The binder covered a patch of the putative nuclease ybcO, from Enterobacteria phage 82, made up of a loop containing proline and glycines, a second loop bearing a phenylalanine and a valine, and a helix displaying a tyrosine and charged side chains.

The target sequence: MADLRKAARGRECQVRIPGVCNGNPETSVLAHIRLTGLCGTGTKPPDLIATIACSACHDEIDRRTHFVDAGYAKECALEGMARTQVIWLKEGVIKA

The starting antibody Fv: VH: QVQLQESGPGLVKPSQTLSLTCSFSGFSLSTSGVASGWIRQPSGKGLEWLAYILHRGYTVYNPSLKSRLTISKDTSKNQVSLKITSVTAADTAVYFCARLEVEGKTYWGQGTLVTVSS VL: DIQMTQSTSSLSASVGDRVTITCRASQRIGNYLAWYQQKPGKAVKLLIYYTNRLQSGVPSRFSGSGSGTDYTLTISSLQQEDFATYFCQQTLDYPFTFGQGTKLEIK

A model of the two together, with the target as the first chain:
């Protein structure tokens, strides 16, 4: 399994919240998506349940900033995760 | 060439409902990754954010005004609307619509004056 | 609510001058600070977002800096078209409050 946290650095944000996303790939990290009830444990999600996110979108999806509605932020995060997983598959970072 | 054009009543009597419309050309409101909103400026005063509406209709309101505000959109007409109920003279302002995208792509209309007077 | 203060309401300068406009937040807002330009009869323009990121199409003579609670907008060599009113805005949390504005006038 490749190191997904390293692979995410320097990449374009996949969350892209309007009014929030700064578009600076130098700030991008692998941002974990907190889905309570996934396995029902409350433990930190696997690196696969994550999105490439710039610093501003990361703060927003983690609710450290509140520019958009929480439901919308969550939808953007889940779409970001889907796009991130497609990137991993295309580049052979993960295998399906 | 994205353009935003506000349309409003000009004059509204106290206690009535103020209705504003913003028409967009050059892009579609049904596209994800776009937010639209309203900001106002009372004469000789600072700017006041009112509301944003997002793709699929999610909304965020200024809490001090939330009970009187409704923002909505009509994607078939490419329009965003704002209603303010129970207006007073304090609601006299220039009203701007705005479009928000990623990477600082933020655009405002030229504004429309609304006067609340008996 | 987070209050934004622009202590200077009006500033006179000449073409070619270096101009600095300041903005202070009532609490720490990190990098969540934007600058806008307003001219009579024209649409308001976003100049700078995220404290120091220049909006597409804005001339490079505009720059922003700051952290914590203290922020500045700098115009390195003032042009005729830069005489306007400038507002800061915090984008950390709603309500997204603005400073009162600083009017930049020709000397």
């Amino acid at each position: 399994m490749a190191d997904l946290r390293k692979a995410a650095r320097g990449r374009e944000c996949q969350v892209r919240i309007p009014g929030v996303c700064n578009g600076n790939p130098e700030t991008s990290v692998l941002a974990h998506i907190r889905l309570t009830g996934l396995c029902g444990t409350g433990t930190k999600p696997p690196d696969l349940i994550a999105t490439i996110a710039c610093s501003a979108c990361h703060d927003e999806i983690d609710r450290r900033t509140h520019f958009v509605d929480a439901g919308y932020a969550k939808e953007c995060a889940l779409e970001g995760m889907a796009r991130t997983q497609v990137i991993w598959l295309k580049e052979g970072v993960i295998k399906a | 060439q994205v353009q935003l054009q506000e349309s409003g009543p000009g004059l509204v009597k106290p206690s009535q409902t103020l209705s504003l419309t913003c028409s967009f050309s050059g892009f579609s409101l049904s596209t994800s990754g776009v937010a639209s909103g309203w900001i106002r400026q009372p004469s000789g005063k600072g700017l006041e954010w009112l509301a944003y509406i997002l793709h699929r209709g999610y909304t965020v309101y200024n809490p001090s005004l939330k009970s009187r505000l409704t923002i909505s959109k009509d994607t078939s007409k490419n329009q965003v609307s704002l209603k303010i109920t129970s207006v007073t003279a304090a609601d006299t302002a220039v009203y701007f619509c705005a479009r928000l995208e990623v990477e600082g792509k933020t655009y405002w209309g030229q504004g429309t004056l609304v006067t609340v007077s008996s | 609510d987070i209050q934004m203060t622009q202590s200077t309401s009006s500033l006179s300068a000449s073409v070619g001058d270096r101009v600095t406009i300041t903005c202070r937040a009532s609490q720490r807002i990190g990098n969540y600070l934007a600058w806008y330009q307003q001219k009579p009869g024209k649409a308001v323009k976003l100049l700078i977002y995220y404290t120091n990121r220049l909006q597409s199409g804005v001339p490079s003579r505009f720059s922003g800096s700051g952290s914590g609670t203290d922020y500045t907008l700098t115009i390195s060599s003032l042009q005729q078209e830069d005489f306007a009113t400038y507002f800061c805005q915090q984008t950390l949390d709603y309500p997204f409050t603005f400073g009162q504005g600083t009017k930049l006038e020709i000397k």

Residues are numbered sequentially along each chain; those marked VH or VL belong to the antibody, and the rest to the target. All structures and binding effects were computed, and none was measured.

The first mutant, VH L54Y, replaced a CDR-H2 leucine that lay against V68 and Y72. Predicted affinity stood far below that of the starting design, which remained the current lead. No reliable pose emerged; the larger ring may not have fitted that arrangement of the interface.

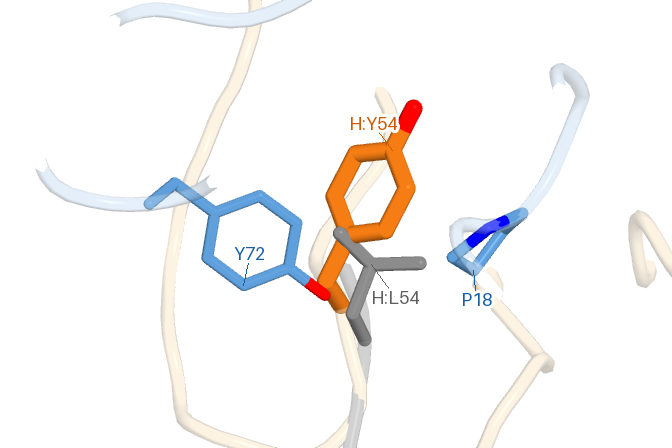
VH L54Y is shown near P18 and Y72, with the old binder overlaid on the new pose, the old side chain gray, the new one orange and target residues blue. The close-ups each come from a single predicted structure, whose polar contacts are dashed; the discussion ignores those that don't recur across predictions.

VL L92G removed a CDR-L3 side chain that touched T65, at a position whose backbone hydrogen-bonded to that of H66. The computed effect on affinity was severely detrimental. The complex could not be placed with confidence, so lost packing and a looser loop were only plausible causes.

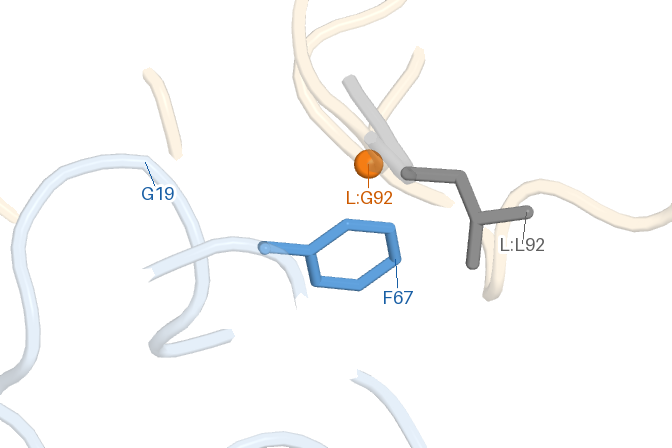
VL L92G is shown near G19 and F67, with the old binder overlaid on the new pose.

VH G33D/L54Y with VL L92G/D93E combined both replacements with two others. VH G33, in CDR-H1, had grazed P18 and Y72, and VL D93 had hydrogen-bonded to H66. The set was predicted to help binding and became the current lead.

The pose shifted. VH D33 formed salt bridges with R16 and R83, despite sitting near the like-charged E79, and VH Y54 lay against P18, V68 and Y72. The altered VL positions left T65 and H66 and merely brushed F67. The shift may explain why replacements that were harmful alone were accommodated here, but no single one could be credited.

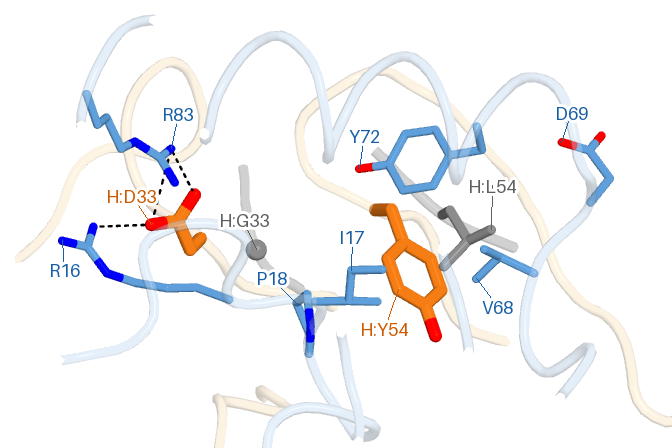
VH G33D/L54Y is shown among R16, P18, V68, Y72 and R83.

VH D33S/R56D/E101D with VL T91N altered that aspartate, the arginine paired with E75 and E79, a CDR-H3 residue bonded through its backbone to G19, and a threonine skimming G19 and F67. Modelled binding came out much weaker than for the current lead, with no dependable pose. An acid facing the target's glutamates was one suspect among several.

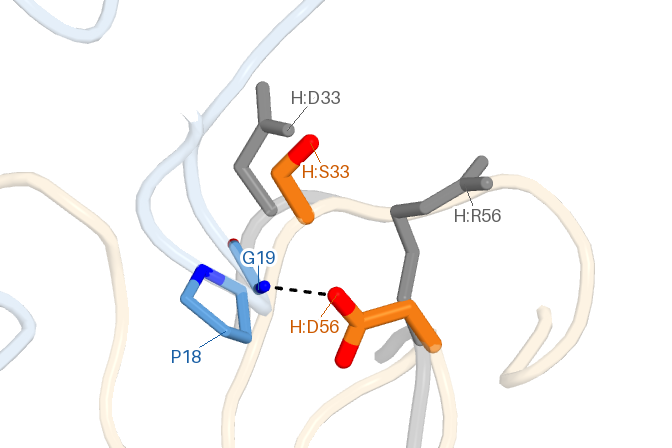
VH D33S/R56D is shown with P18 and G19, the old binder overlaid on the new pose.

VH Y54L/R56K/E103G with VL Y94L changed the ring over P18, V68 and Y72, the same arginine, a glutamate running along C21 to G23, and a tyrosine just reaching F67. Once these replacements were made, the predicted interaction was badly undermined. The geometry was too uncertain to apportion blame.

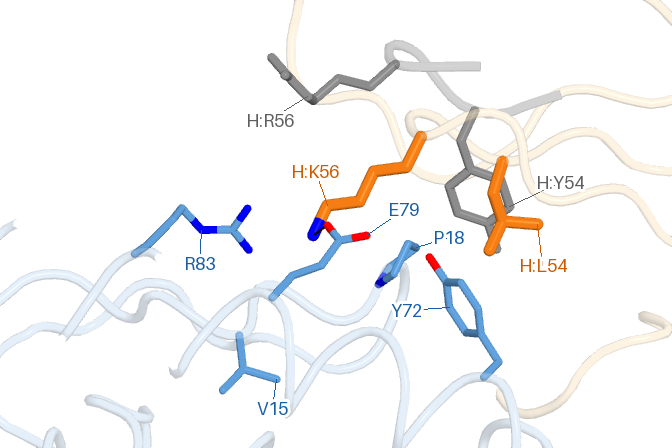
VH Y54L/R56K is shown with P18, Y72, E79 and R83, the old binder overlaid on the new pose.

VH A35W enlarged a CDR-H1 alanine that lightly touched P18. It was computed to be highly unfavorable for binding. No convincing complex formed, perhaps because an indole found no room so close to the target loop.

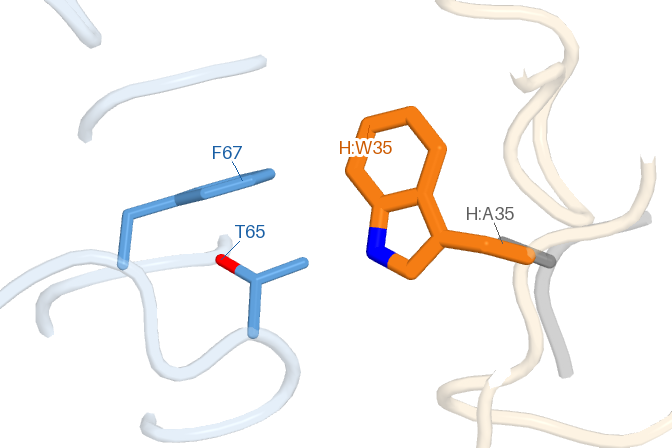
VH A35W is shown with T65 and F67, the old binder overlaid on the new pose.

VH Y58I replaced a CDR-H2 tyrosine that rested on V68, D69 and Y72 and hydrogen-bonded to the D69 backbone. Expected affinity fell far below that of the current lead. The pose was unresolved, but isoleucine offers neither a flat ring nor a hydroxyl, and either loss could have mattered.

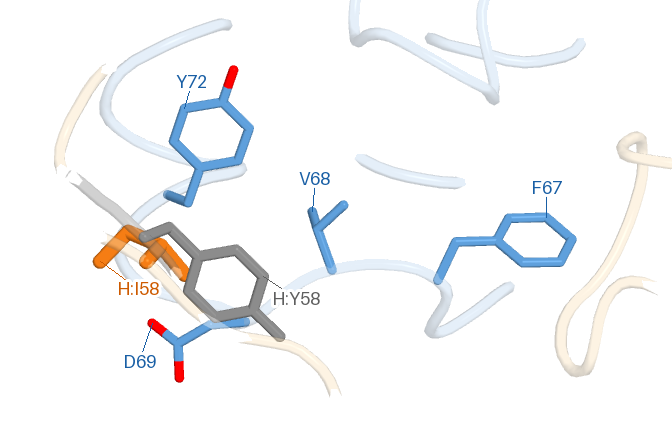
VH Y58I is shown beside F67, V68, D69 and Y72.

VH E103Q neutralized the CDR-H3 glutamate that lay against N22 and G23 and shared a backbone hydrogen bond with C21. The predicted effect was strongly detrimental. There was no trustworthy pose, and the earlier contacts did not explain so large a penalty for so small a change.

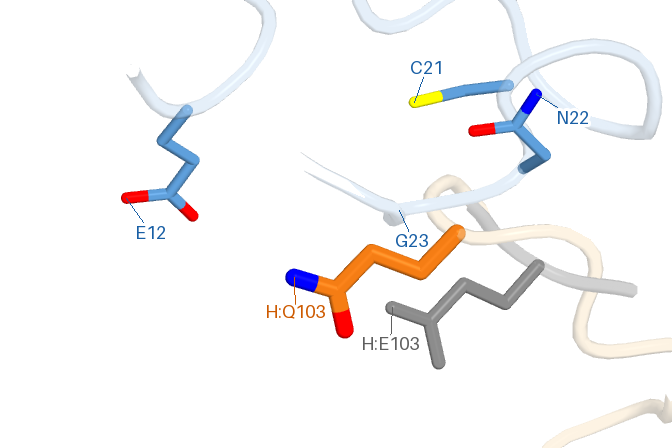
VH E103Q is shown beside E12, C21, N22 and G23.

VH V34L/R56H/Y58M/E103T changed a valine at the edge of P18, along with the arginine at E75 and E79, the tyrosine at D69 and the glutamate at C21. In the model this seemed to hurt binding greatly, leaving the docking uncertain. Weakening several established contacts together was a likely cause.

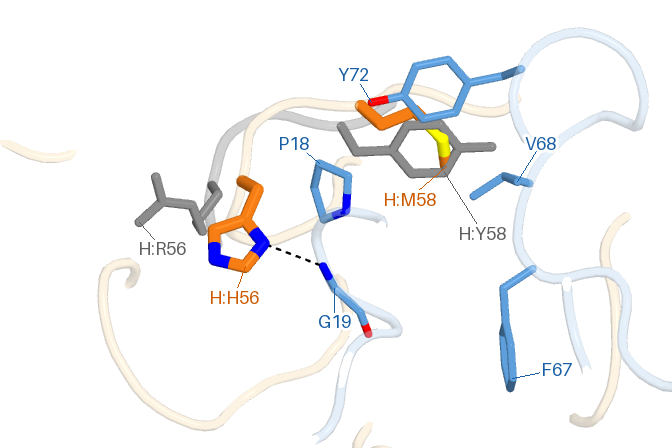
VH R56H/Y58M is shown with P18, F67, V68 and Y72, the old binder overlaid on the new pose.

VH R56L changed only the arginine, which leaned on Y72 while forming salt bridges with E75 and E79. Predicted binding came out weaker than for the current lead. Leucine touched Y72, E75 and C76, but VH Y54 and VH Y58 both lost V68, and the bond to the D69 backbone disappeared. Hydrophobic packing apparently could not stand in for charge pairing.

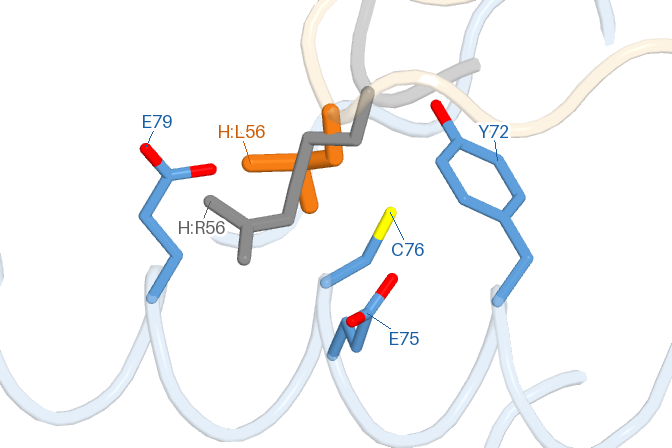
VH R56L is shown against Y72, E75, C76 and E79.

VH R56W put an aromatic side chain in place of the same salt-bridging arginine. With that replacement, the modelled interaction was severely undermined and no pose was secure. Rigid bulk probably compounded the loss of charge.

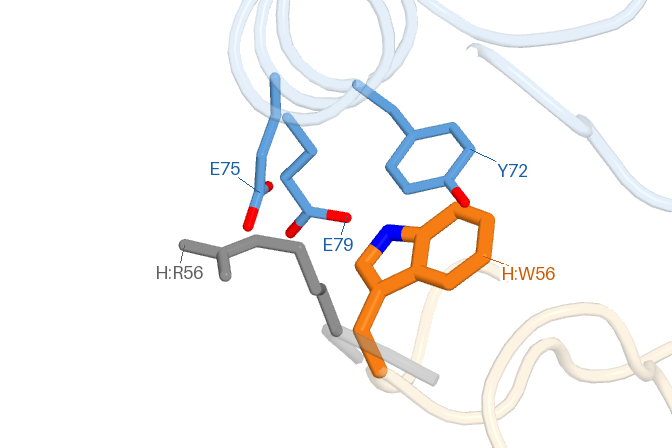
VH R56W is shown with Y72, E75 and E79.

VL Y32R replaced a CDR-L1 tyrosine that contacted V20 and F67 and hydrogen-bonded to the V20 backbone. It was favorable for predicted binding and was carried forward. Arginine bonded to the backbones of both G19 and V20, while VH Y54 gained a bond to the P18 backbone. A long side chain rich in hydrogen-bond donors seemed well suited to this loop's carbonyls.

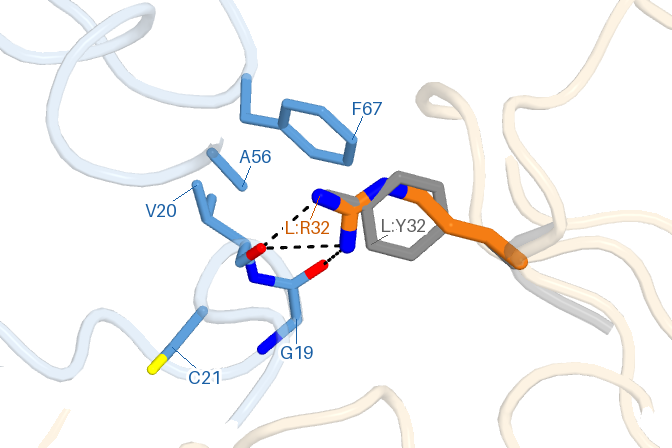
VL Y32R is shown beside G19, V20, C21, A56 and F67.

VH E103S shortened the glutamate lying along C21, N22 and G23. Computed affinity stood about level with that of the current lead, which was retained. Serine kept the backbone bond to C21 and added a bond to the N22 backbone, although salt bridges to R83 and E75 were lost elsewhere. The charge at VH 103 thus looked dispensable in this background, leaving the glutamine result unexplained.

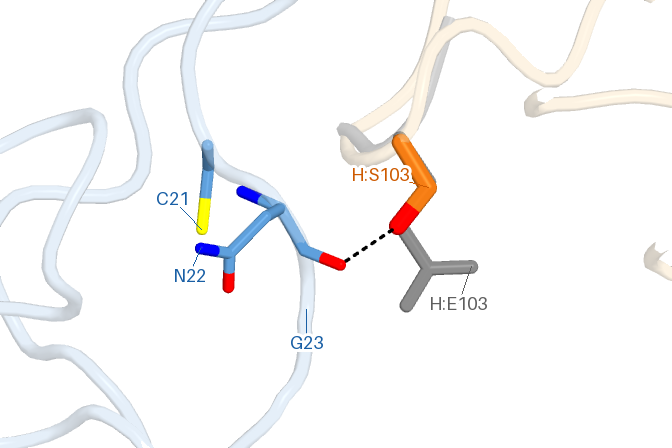
VH E103S is shown alongside C21, N22 and G23.

VH S36V/R56N/G104A with VL T91L changed a serine without steady target contact, the arginine at E75 and E79, and a glycine and threonine that both grazed G19. Essentially no effect on affinity was predicted, and the set was not kept. VH N56 touched Y72 and hydrogen-bonded to E75, while VH S32 gained bonds to Y72, E79 and R83. These polar contacts, or the accompanying replacements, may have offset the missing arginine.

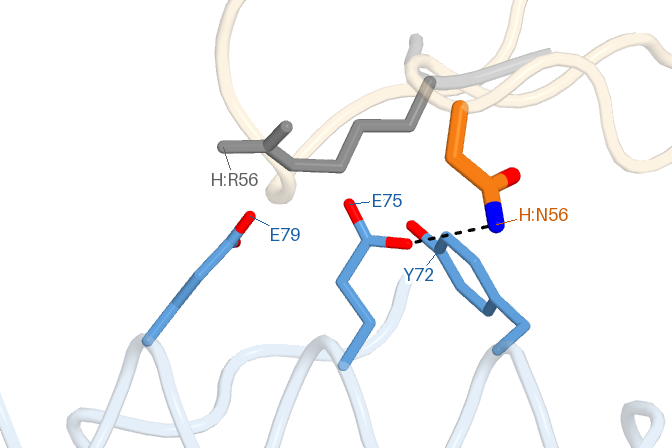
VH R56N is shown against Y72, E75 and E79.

VH V102K replaced a CDR-H3 valine nestled against R16 and C21. This appeared to hurt modelled binding. Lysine kept C21 but lost R16, plausibly because a positive charge made a poor neighbor for that arginine.

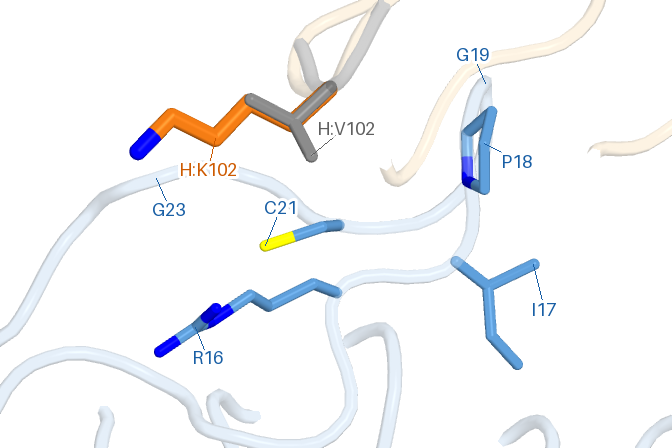
VH V102K is shown near R16, P18, G19 and C21.

VH G104A, now alone, added a methyl group to the CDR-H3 glycine that skimmed G19. Binding was computed to be stronger, and this mutant became the current lead. Alanine itself still hardly touched G19, but VH D33 settled against R16 and VH A35 against P18. VH D33 also left both the repulsive E79 and its partner R83. The benefit was probably indirect, perhaps through a stiffer loop.

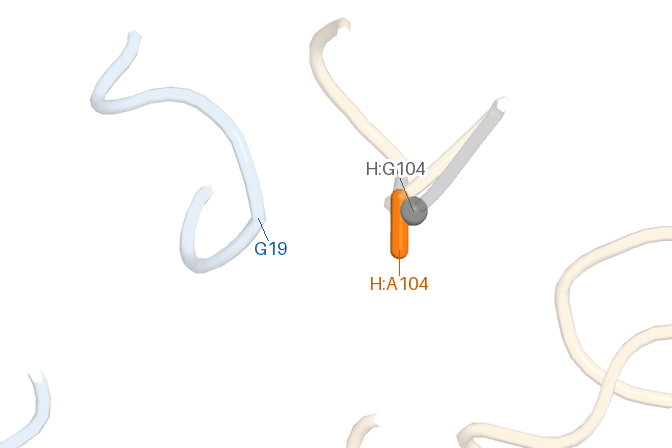
VH G104A is shown next to G19.

VL Y50N replaced a CDR-L2 tyrosine resting on N22. The predicted interaction was roughly preserved, and the current lead stayed. Asparagine scarcely reached N22, and VL R53 lost its bond there, suggesting that this edge contributed little.

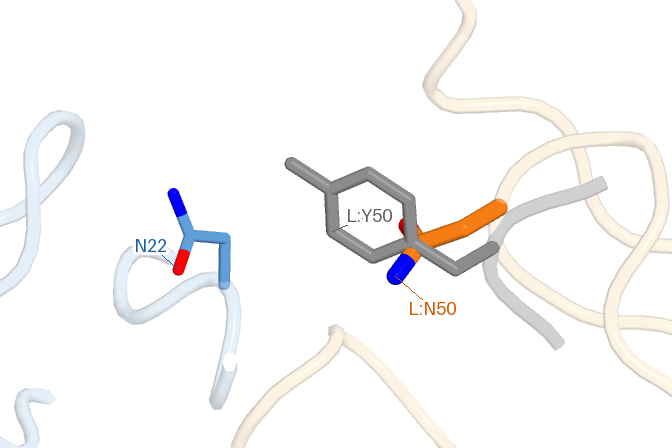
VL Y50N is shown next to N22.

VL R53S removed the CDR-L2 arginine that hydrogen-bonded to the N22 backbone. It was about neutral for predicted binding and was not adopted. Serine made no lasting target contact, again implying a forgiving edge.

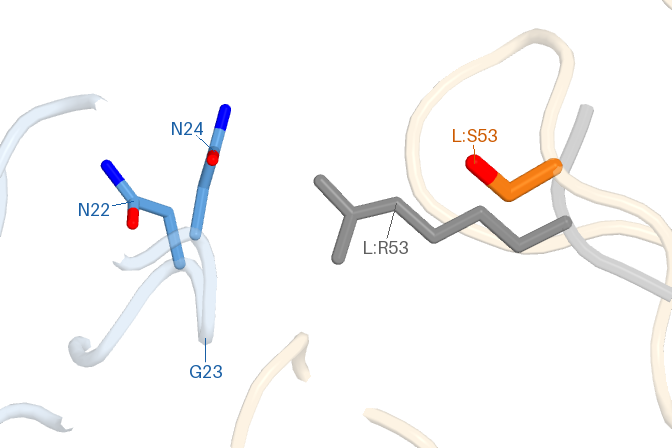
VL R53S is shown near N22, G23 and N24.

The best design overall carried VH G33D/L54Y/G104A and VL Y32R/L92G/D93E. Its predicted binding ranked far above that of the start, and its interface was modelled with confidence.

Its sequence: VH: QVQLQESGPGLVKPSQTLSLTCSFSGFSLSTSDVASGWIRQPSGKGLEWLAYIYHRGYTVYNPSLKSRLTISKDTSKNQVSLKITSVTAADTAVYFCARLEVEAKTYWGQGTLVTVSS VL: DIQMTQSTSSLSASVGDRVTITCRASQRIGNRLAWYQQKPGKAVKLLIYYTNRLQSGVPSRFSGSGSGTDYTLTISSLQQEDFATYFCQQTGEYPFTFGQGTKLEIK

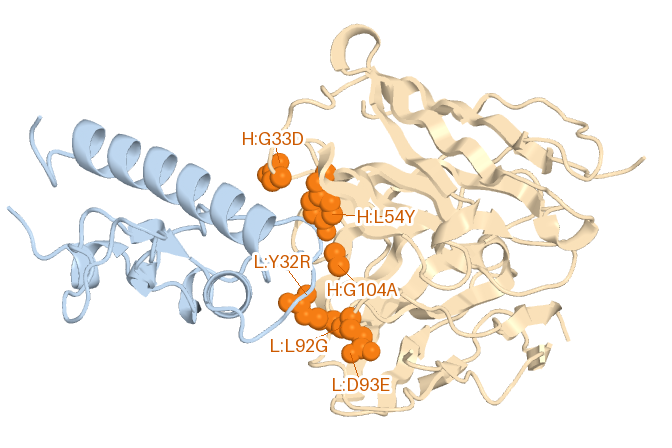
The whole final complex is shown with the target pale blue, the binder pale orange and side chains differing from the start as orange spheres.

Taken together, the predictions favored a binder that gripped the backbone of the loop from P18 to C21. VH E101 and VH E103 did so through their own backbones, and VL R32 and VH Y54 through their side chains, although that tyrosine was accepted only in combination. Around this loop, the preferred design had alanines at VH 35 and VH 104, and met R16 with an acid at VH 33 and a small hydrophobic residue at VH 102.

Across V68, D69 and Y72, the predictions favored tyrosine at VH 58. Facing E75 and E79 they favored arginine at VH 56, with asparagine tolerated in one combination. VL Y94 and VL F96 covered F67, though neither was varied alone, while VL 50 and VL 53 accepted smaller polar residues. The predictions argued against bulk at VH 35, hydrophobic replacements at VH 56, isoleucine at VH 58, positive charge at VH 102, and glutamine at VH 103, where serine was tolerated.